Shaping a nanobody against a bacterial GIY-YIG domain protein

The nanobody covers a patch of a bacterial GIY-YIG domain-containing protein where beta strands lie beside helices. This surface mixes exposed backbone with aromatic, aliphatic and charged side chains. All structures and binding changes described here are computational predictions, not experimental observations.

Target sequence: MNRAWIYIVLCSDGSYYVGSTTDLEQRINDHNSSRYEGYTSSRLPVKLLWSSEFSDIRYAFEYERKIKKWSRAKKEALMRGDYDLLHILSRSTAMKERRSV

Starting nanobody: QVQLQESGGGLVQPGGSLRLSCAASGFTFSLFNMYWVRQAPEKGLEWVSTIYISGDTTYYKDSVKGRFTVSRDNAKNTLYLQMNSLKPEDAAQYYCATNLGGPIGTLYRGQGTQVTVSS

Folding the sequences together gives this model.
Amino acid sequence: MNRAWIYIVLCSDGSYYVGSTTDLEQRINDHNSSRYEGYTSSRLPVKLLWSSEFSDIRYAFEYERKIKKWSRAKKEALMRGDYDLLHILSRSTAMKERRSV
Amino acid sequence: QVQLQESGGGLVQPGGSLRLSCAASGFTFSLFNMYWVRQAPEKGLEWVSTIYISGDTTYYKDSVKGRFTVSRDNAKNTLYLQMNSLKPEDAAQYYCATNLGGPIGTLYRGQGTQVTVSS
């Protein structure tokens, strides 16, 4: 299985954390069992709010780095699917013909 | 393989109601936010509603708030859109969509189901 994920979680202090992984369910479990050191370990529990799946882990790393730097408003627009705002902020064309990898 | 199949569209009179369904397969439905989008001839694709992974958090386009209700059943891998008090401007092809396999800011969607509102 060559799946890769970007995800956004809500932390206990109301902040967002952006990460990437090859096993989303295990990674969320690791966060909430204190087996993942870092930003979230003092802000448990975390709640999965959003994810996106890729067939190429390099895209997941690239997008994680970009999205991590986004403002709270941009992250919320992404999660909500606000395509007008996403178009302004991301340069990607919103809502096209069906695509699959 | 990933599939999204919308159903429940049809012809209704203004003020009528329809319930759309979206059957999902080929991915872990419970890990993805789900979206309803629609396309009318003059407007291109338009976002309608969002429901988060847990089902607890929902968002709506202003013009449909109070009339449309999005819901999901993660055990059945199904997304729903209850549309009440339908207006002629709601007539469109309706699609369910999610974040699969594409660049950030693009969505994977089904073939859609047609909603027609006529007096």

Numbering runs sequentially along each chain and follows no antibody scheme. Each mutant is built on and compared with the template, the best design so far.

What do S54E in CDR2 and G102D and T106G in CDR3 do? The nanobody's Ser54 and Gly102 only brush target Lys47 and Phe54, respectively, and Thr106 has no stable contact. Computed binding goes up sharply, and this mutant becomes the template. Asp102 hydrogen-bonds to target Tyr63. The nanobody also shifts, so that its Asp56 forms a salt bridge with target Lys47 and its Trp47 bonds to the backbone of target Arg80. These polar links plausibly help, though the substitutions are not separated here.

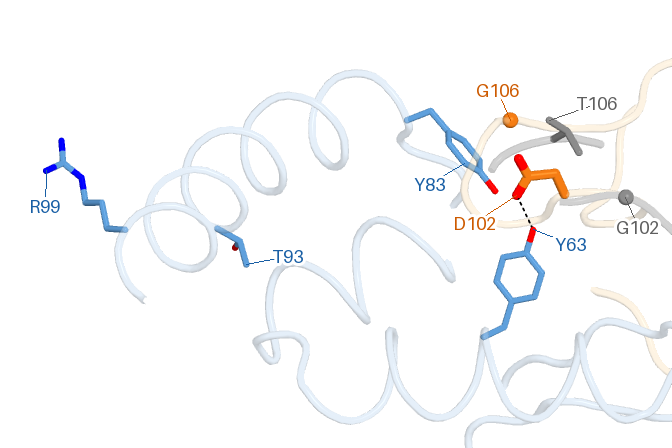
T106G and G102D near target Tyr63 and Tyr83, with old side chains gray, new ones orange and target residues blue. The close-ups each come from a single predicted structure, whose polar contacts are dashed; some don't hold up in repeat predictions, and the text doesn't count them.

How does Y59W in CDR2 fare with G106A? The nanobody's Tyr59 rests against target Arg80, and Gly106 grazes target Tyr83. Computed binding goes far down. Trp59 still meets Arg80, but the pose moves, separating nanobody Leu31 from target Trp5 and nanobody Pro103 from target Trp50. Extra bulk at either site may disturb the fit.

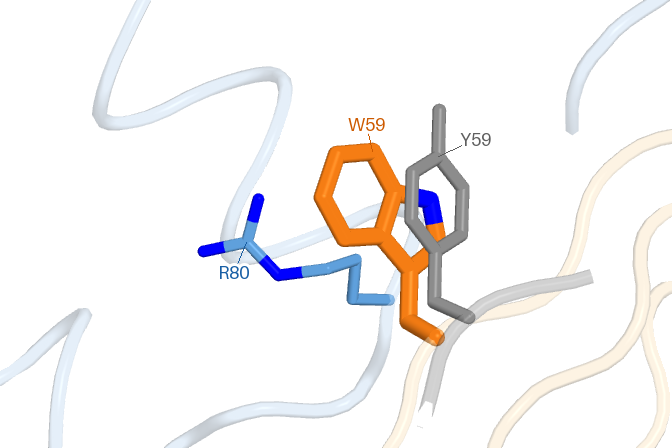
Y59W beside target Arg80.

What happens when CDR3 takes N99D, P103A and G105R? Asn99 packs against target Trp50 and hydrogen-bonds to the target strand at Ser51 and Ser52. Pro103 nestles among target Trp50, Phe54 and Tyr63, while Gly105 skims target Tyr83. There is a large drop in computed binding. The mutant cannot be placed reliably, so contacts offer no explanation, although losing an amide donor and a rigid proline could unsettle the loop.

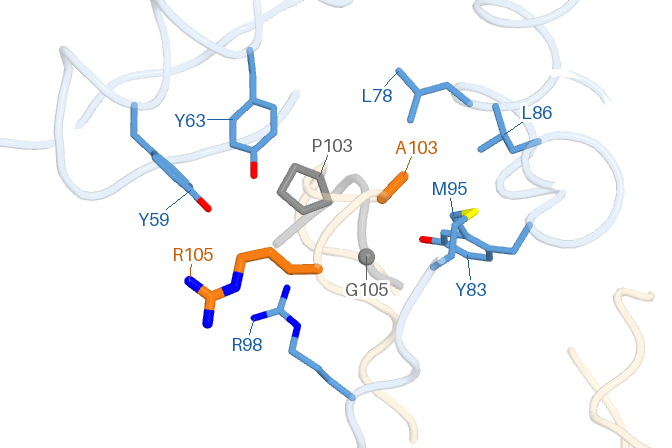
P103A and G105R, with target residues including Tyr63, Leu78 and Tyr83.

What does S30R do in CDR1, where Ser30 has no lasting contact with the target? Computed binding goes up, and the substitution joins the template. Arg30 forms a salt bridge with target Glu25. Its long, positive side chain apparently reaches a charge that serine cannot, without costing other contacts.

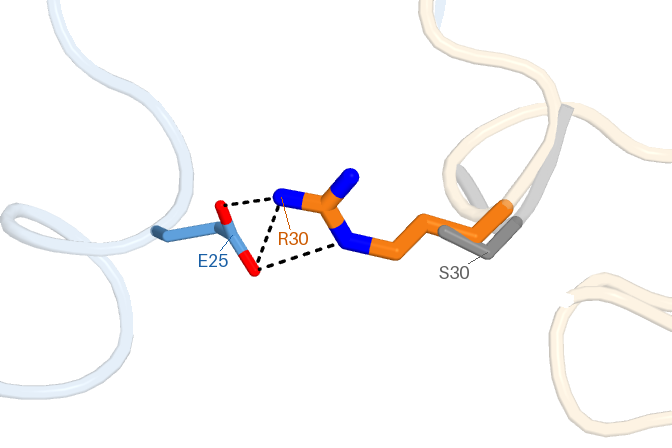
S30R beside target Glu25.

How do F32Y in CDR1 and L100M and G101A in CDR3 work together? Phe32 lies against target Trp5, Ser52 and Glu53. Leu100 lightly touches the last two, and Gly101 brushes target Phe54 and Tyr63. Computed binding falls steeply. Tyr32 hydrogen-bonds to Glu53 but loses the ring packing, and the Met100 backbone bonds to Ser52 in place of Asn99. The lost packing may contribute.

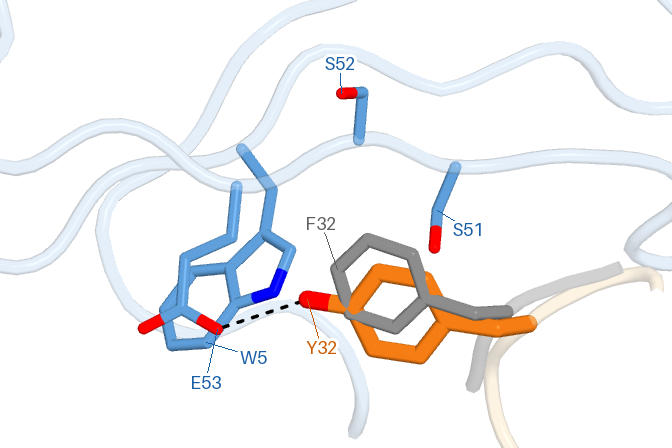
F32Y among target Trp5, Ser51, Ser52 and Glu53.

What comes of Y52S and Y59E in CDR2, together with N99M? The nanobody's Tyr52 covers target Leu49 and Met79, its Tyr59 meets target Arg80, and its Asn99 bonds to the target strand. Computed binding goes down a long way. Glu59 gains a salt bridge to Arg80, and Met99 packs against target Trp50, Leu78 and Tyr83. These gains probably cannot repay the lost aromatic cover and asparagine hydrogen bonds.

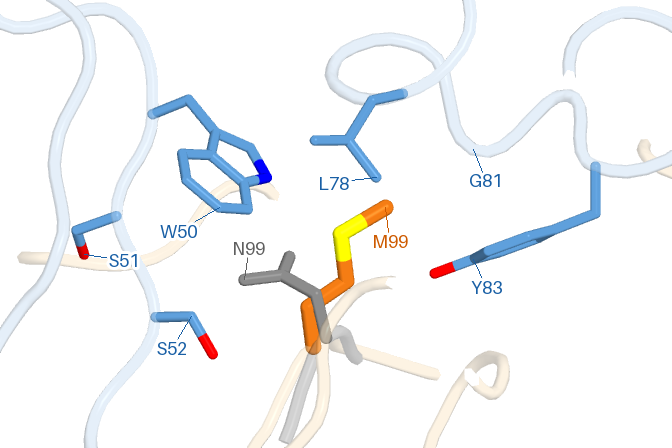
N99M near target Trp50, Ser51, Leu78 and Tyr83.

What about F32Y, Y52F and I104T? Phe32 and Tyr52 lie on the target strands, while Ile104 in CDR3 contacts target Tyr63, Ile67 and Trp70. This combination sends computed binding down. Tyr32 hydrogen-bonds to target Trp5 and Glu53, Phe52 preserves the old packing, and the smaller Thr104 retains only Trp70. Nanobody Thr28 and Leu31 lose target Arg3 and Trp5, respectively, so the cost may lie in CDR1.

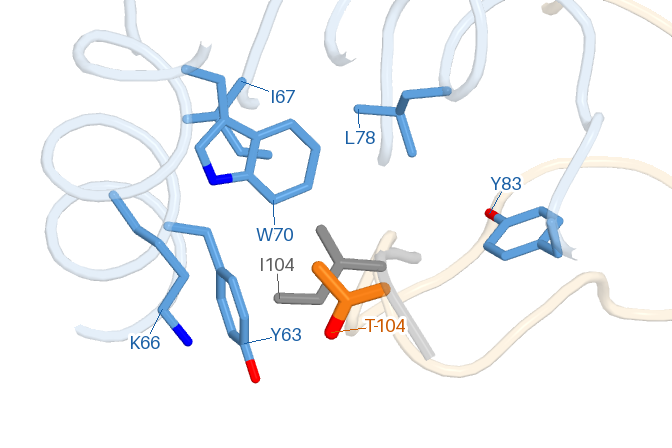
I104T near target Tyr63, Ile67 and Trp70.

What does F32Y do alone, replacing the ring that sits against target Trp5, Ser52 and Glu53? Computed binding goes down sharply. Tyr32 bonds to Glu53, but its packing disappears, as does that of neighboring Leu31 against Trp5. In this template, accommodating the hydroxyl seems to cost more than its bond returns.

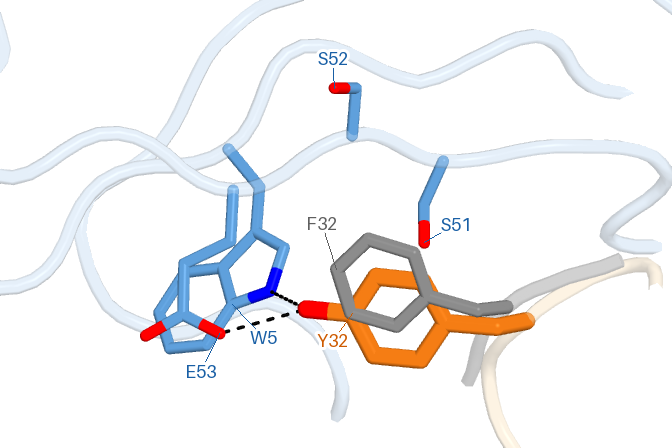
F32Y with target Trp5, Ser51, Ser52 and Glu53.

How does D102L fare, given that Asp102 hydrogen-bonds to target Tyr63? The result is a steep fall in computed binding. Leu102 packs against the target's Tyr59 instead, and nanobody Pro103 loses touch with target Ser52. A nonpolar side chain cannot accept the bond from Tyr63, which likely matters.

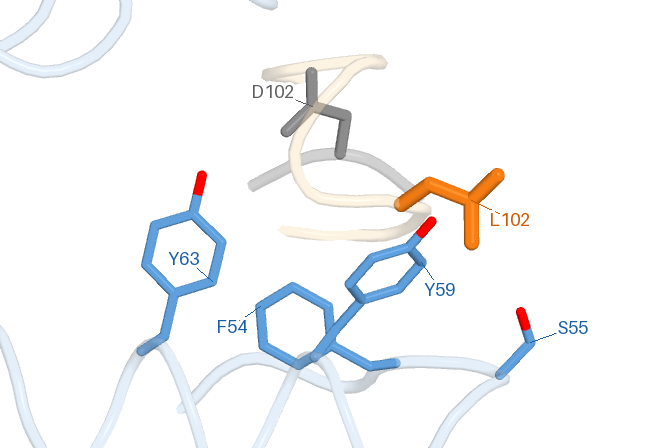
D102L near target Phe54, Tyr59 and Tyr63.

What follows from T50Q in CDR2 with G106Y? Thr50 packs against target Arg80 and bonds to its backbone, while Gly106 just reaches target Tyr83. Computed binding drops heavily. Gln50 bonds to the backbone of target Met79 instead, and Tyr106 adds little contact. Nanobody Tyr52 and Tyr59 lose their packing against Met79 and Arg80, suggesting that the longer glutamine crowds them.

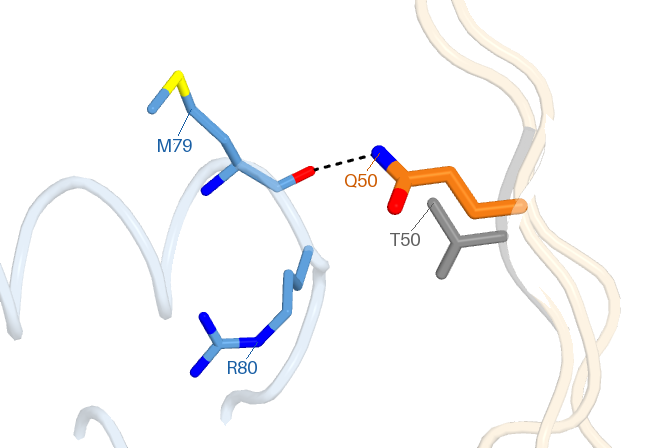
T50Q beside target Met79 and Arg80.

What if F32Y is paired only with Y52F? Phe32 leans on target Trp5, Ser52 and Glu53, and Tyr52 on target Leu49 and Met79. Computed binding goes far down. Tyr32 bonds to Trp5 and Glu53 and Phe52 keeps its partners, but nanobody Thr28, Leu31 and Ile53 each lose contact with a target residue. The drop is milder when I104T is included, so threonine is unlikely to explain that earlier loss.

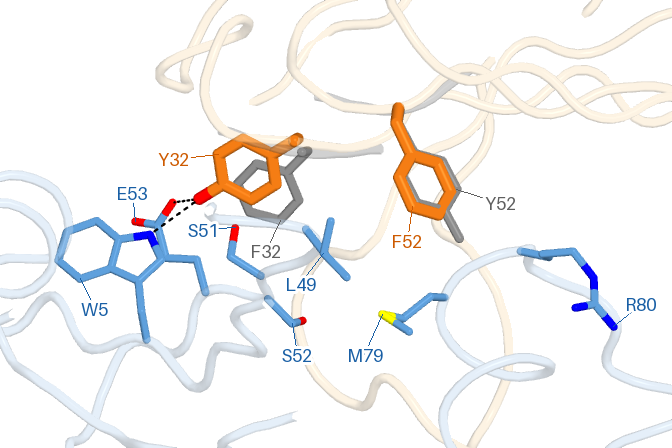
F32Y and Y52F near target Trp5, Leu49, Glu53 and Met79.

What is the effect of T28Y in CDR1, where Thr28 hydrogen-bonds to target Arg3? Computed binding goes down. Tyr28 packs against target Arg3 and Trp5 without that bond, and the bulky ring appears to be a poor trade for a small polar contact.

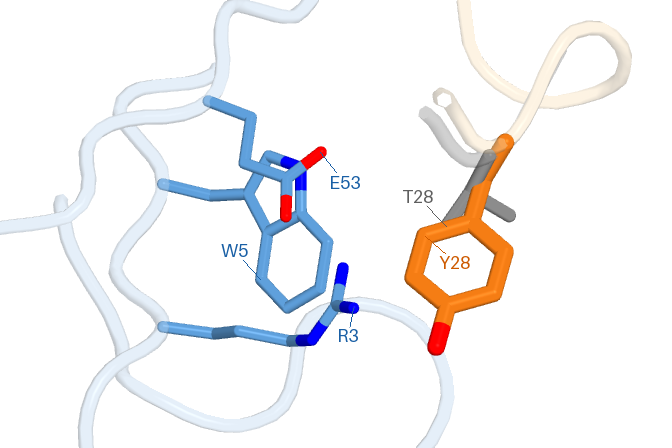
T28Y near target Arg3, Trp5 and Glu53.

How do N33E and I104M fare? Asn33 in CDR1 bonds to the backbone of target Leu49 and Met79, and Ile104 touches target Tyr63, Ile67 and Trp70. Computed binding falls a long way, and no dependable pose emerges. One possible cause is that glutamate cannot donate hydrogen bonds to backbone carbonyls as asparagine can, but the methionine may also contribute.

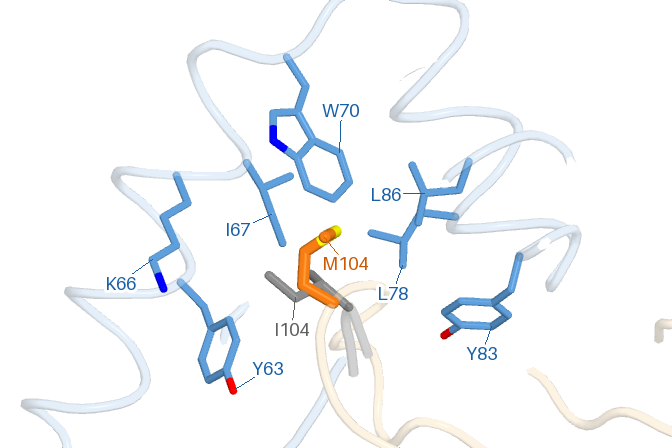
I104M, with the mutant laid onto the template's pose, near target Tyr63, Ile67 and Trp70.

What happens when D102G restores the starting glycine in place of the aspartate bonded to target Tyr63? Computed binding goes down sharply. Gly102 only grazes target Ser52 and Phe54, and nanobody Phe32 and Pro103 both lose Ser52. As with leucine, the missing hydrogen bond is a likely cause, perhaps compounded by a looser loop.

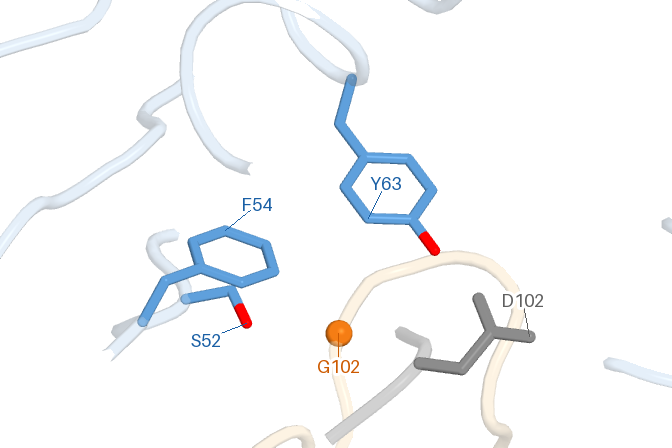
D102G near target Ser52, Phe54 and Tyr63.

What does Y52F do by itself, where Tyr52 covers target Leu49 and Met79? Computed binding holds about level, and the template keeps tyrosine. Phe52 makes the same contacts, which suggests that the ring matters more than the hydroxyl on this nonpolar patch.

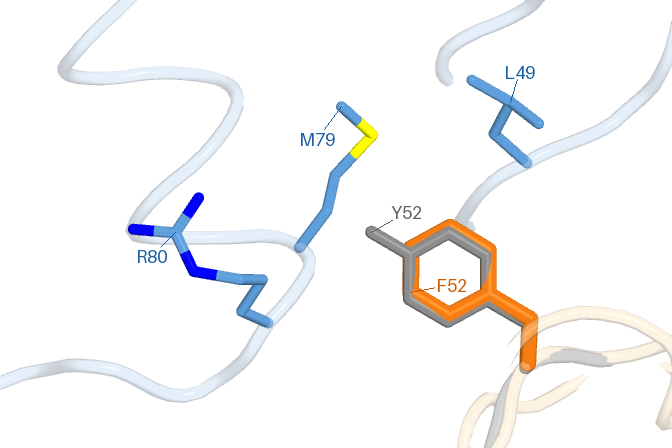
Y52F beside target Leu49, Met79 and Arg80.

How does F32Y fare alongside F27N, also in CDR1? Phe27 barely reaches target Glu53, while Phe32 rests on target Trp5, Ser52 and Glu53. Computed binding goes up, and both substitutions enter the template. Asn27 has no steady target contact. Tyr32 hydrogen-bonds to Trp5 and Glu53 and packs against both and target Ser51, while nanobody Gly101 pairs with the Glu53 backbone. Those hydrogen bonds also occur in mutants that lose ground, so the fuller ring packing may be the difference. Removing Phe27 might give tyrosine room to settle, though F27N is not tested alone.

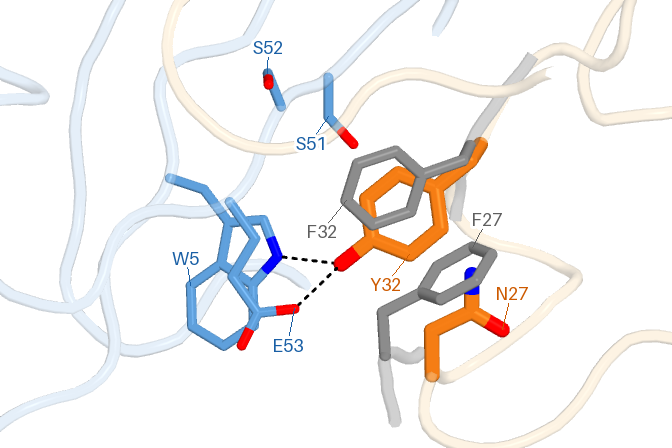
F32Y and F27N with target Trp5, Ser51, Ser52 and Glu53.

What do I53P, E54S and D102S bring? In this template, Ile53 in CDR2 lies along target Leu48, Leu49 and Trp50, Glu54 forms a salt bridge with target Lys47, and Asp102 bonds to target Tyr63. Computed binding moves down. Ser102 preserves the Tyr63 bond, but Pro53 retains only Leu49 and Ser54 loses the salt bridge, making CDR2 the likelier source of the decline.

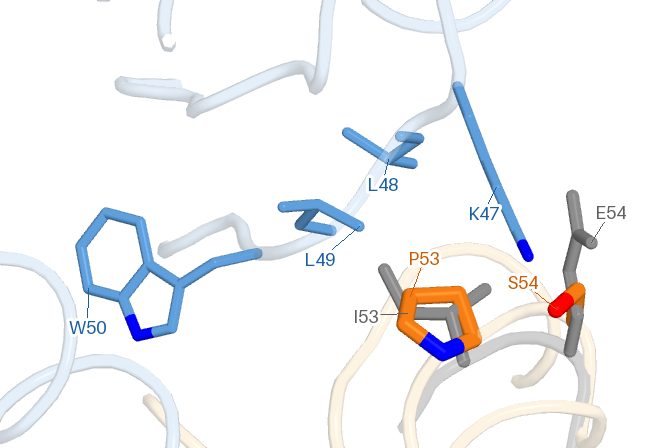
I53P and E54S beside target Lys47, Leu48, Leu49 and Trp50.

What results from E54D and T57I in CDR2 with D102G? Glu54 pairs with target Lys47, Thr57 has no stable partner, and Asp102 engages target Tyr63. Computed binding goes down steeply. Asp54 and Ile57 only brush Lys47, and Gly102 loses Tyr63. The glycine is costly alone in the previous template, and the shorter acid at position 54 may add to the loss.

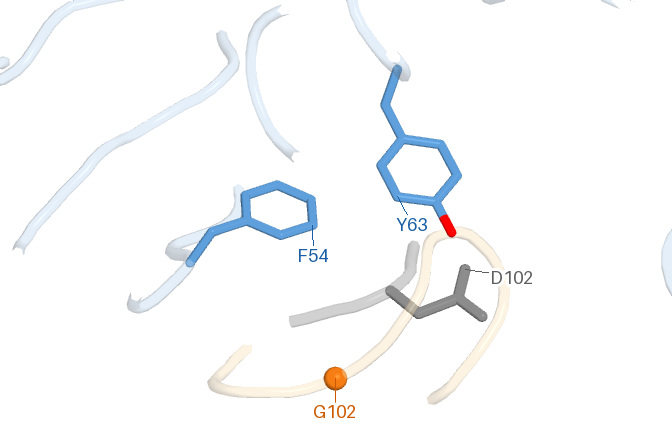
D102G near target Phe54 and Tyr63.

The best design overall carries F27N, S30R, F32Y, S54E, G102D and T106G. Its computed binding is far above that of the start, and its interface is predicted with confidence.

Final nanobody: QVQLQESGGGLVQPGGSLRLSCAASGNTFRLYNMYWVRQAPEKGLEWVSTIYIEGDTTYYKDSVKGRFTVSRDNAKNTLYLQMNSLKPEDAAQYYCATNLGDPIGGLYRGQGTQVTVSS

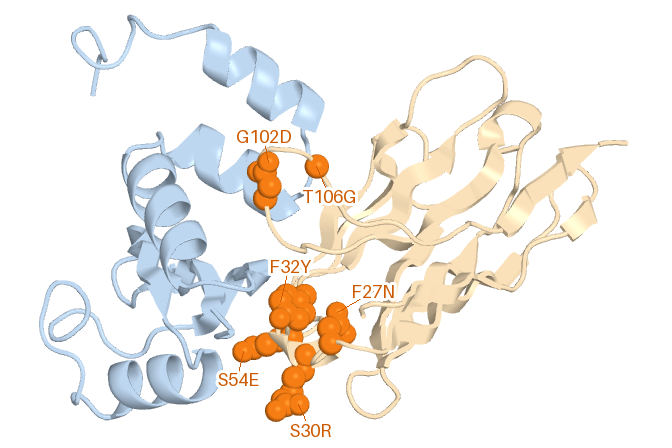
The final complex, with the target pale blue, the nanobody pale orange and side chains that differ from the start as orange spheres.

The predictions favor a binder that meets the target's exposed backbone with compact polar side chains: Asn33 at target Leu49 and Met79, Thr50 at target Arg80, and Asn99 at target Ser51. Around these, they favor an aromatic ring at nanobody position 52 and keeping the packing of its Ile53, Tyr59 and Pro103, although most of this evidence comes from combined substitutions.

Single substitutions point more directly to a hydrogen-bonding side chain at position 102, such as aspartate, for target Tyr63, and to arginine at position 30 for target Glu25. Acids at nanobody positions 54 and 56 complement target Lys47. Position 32 calls for a ring packed against target Trp5, with tyrosine favored only alongside Asn27. The predictions argue against leucine or glycine at 102, tyrosine at 28, and longer side chains that gain a contact by displacing established hydrogen bonds or packing.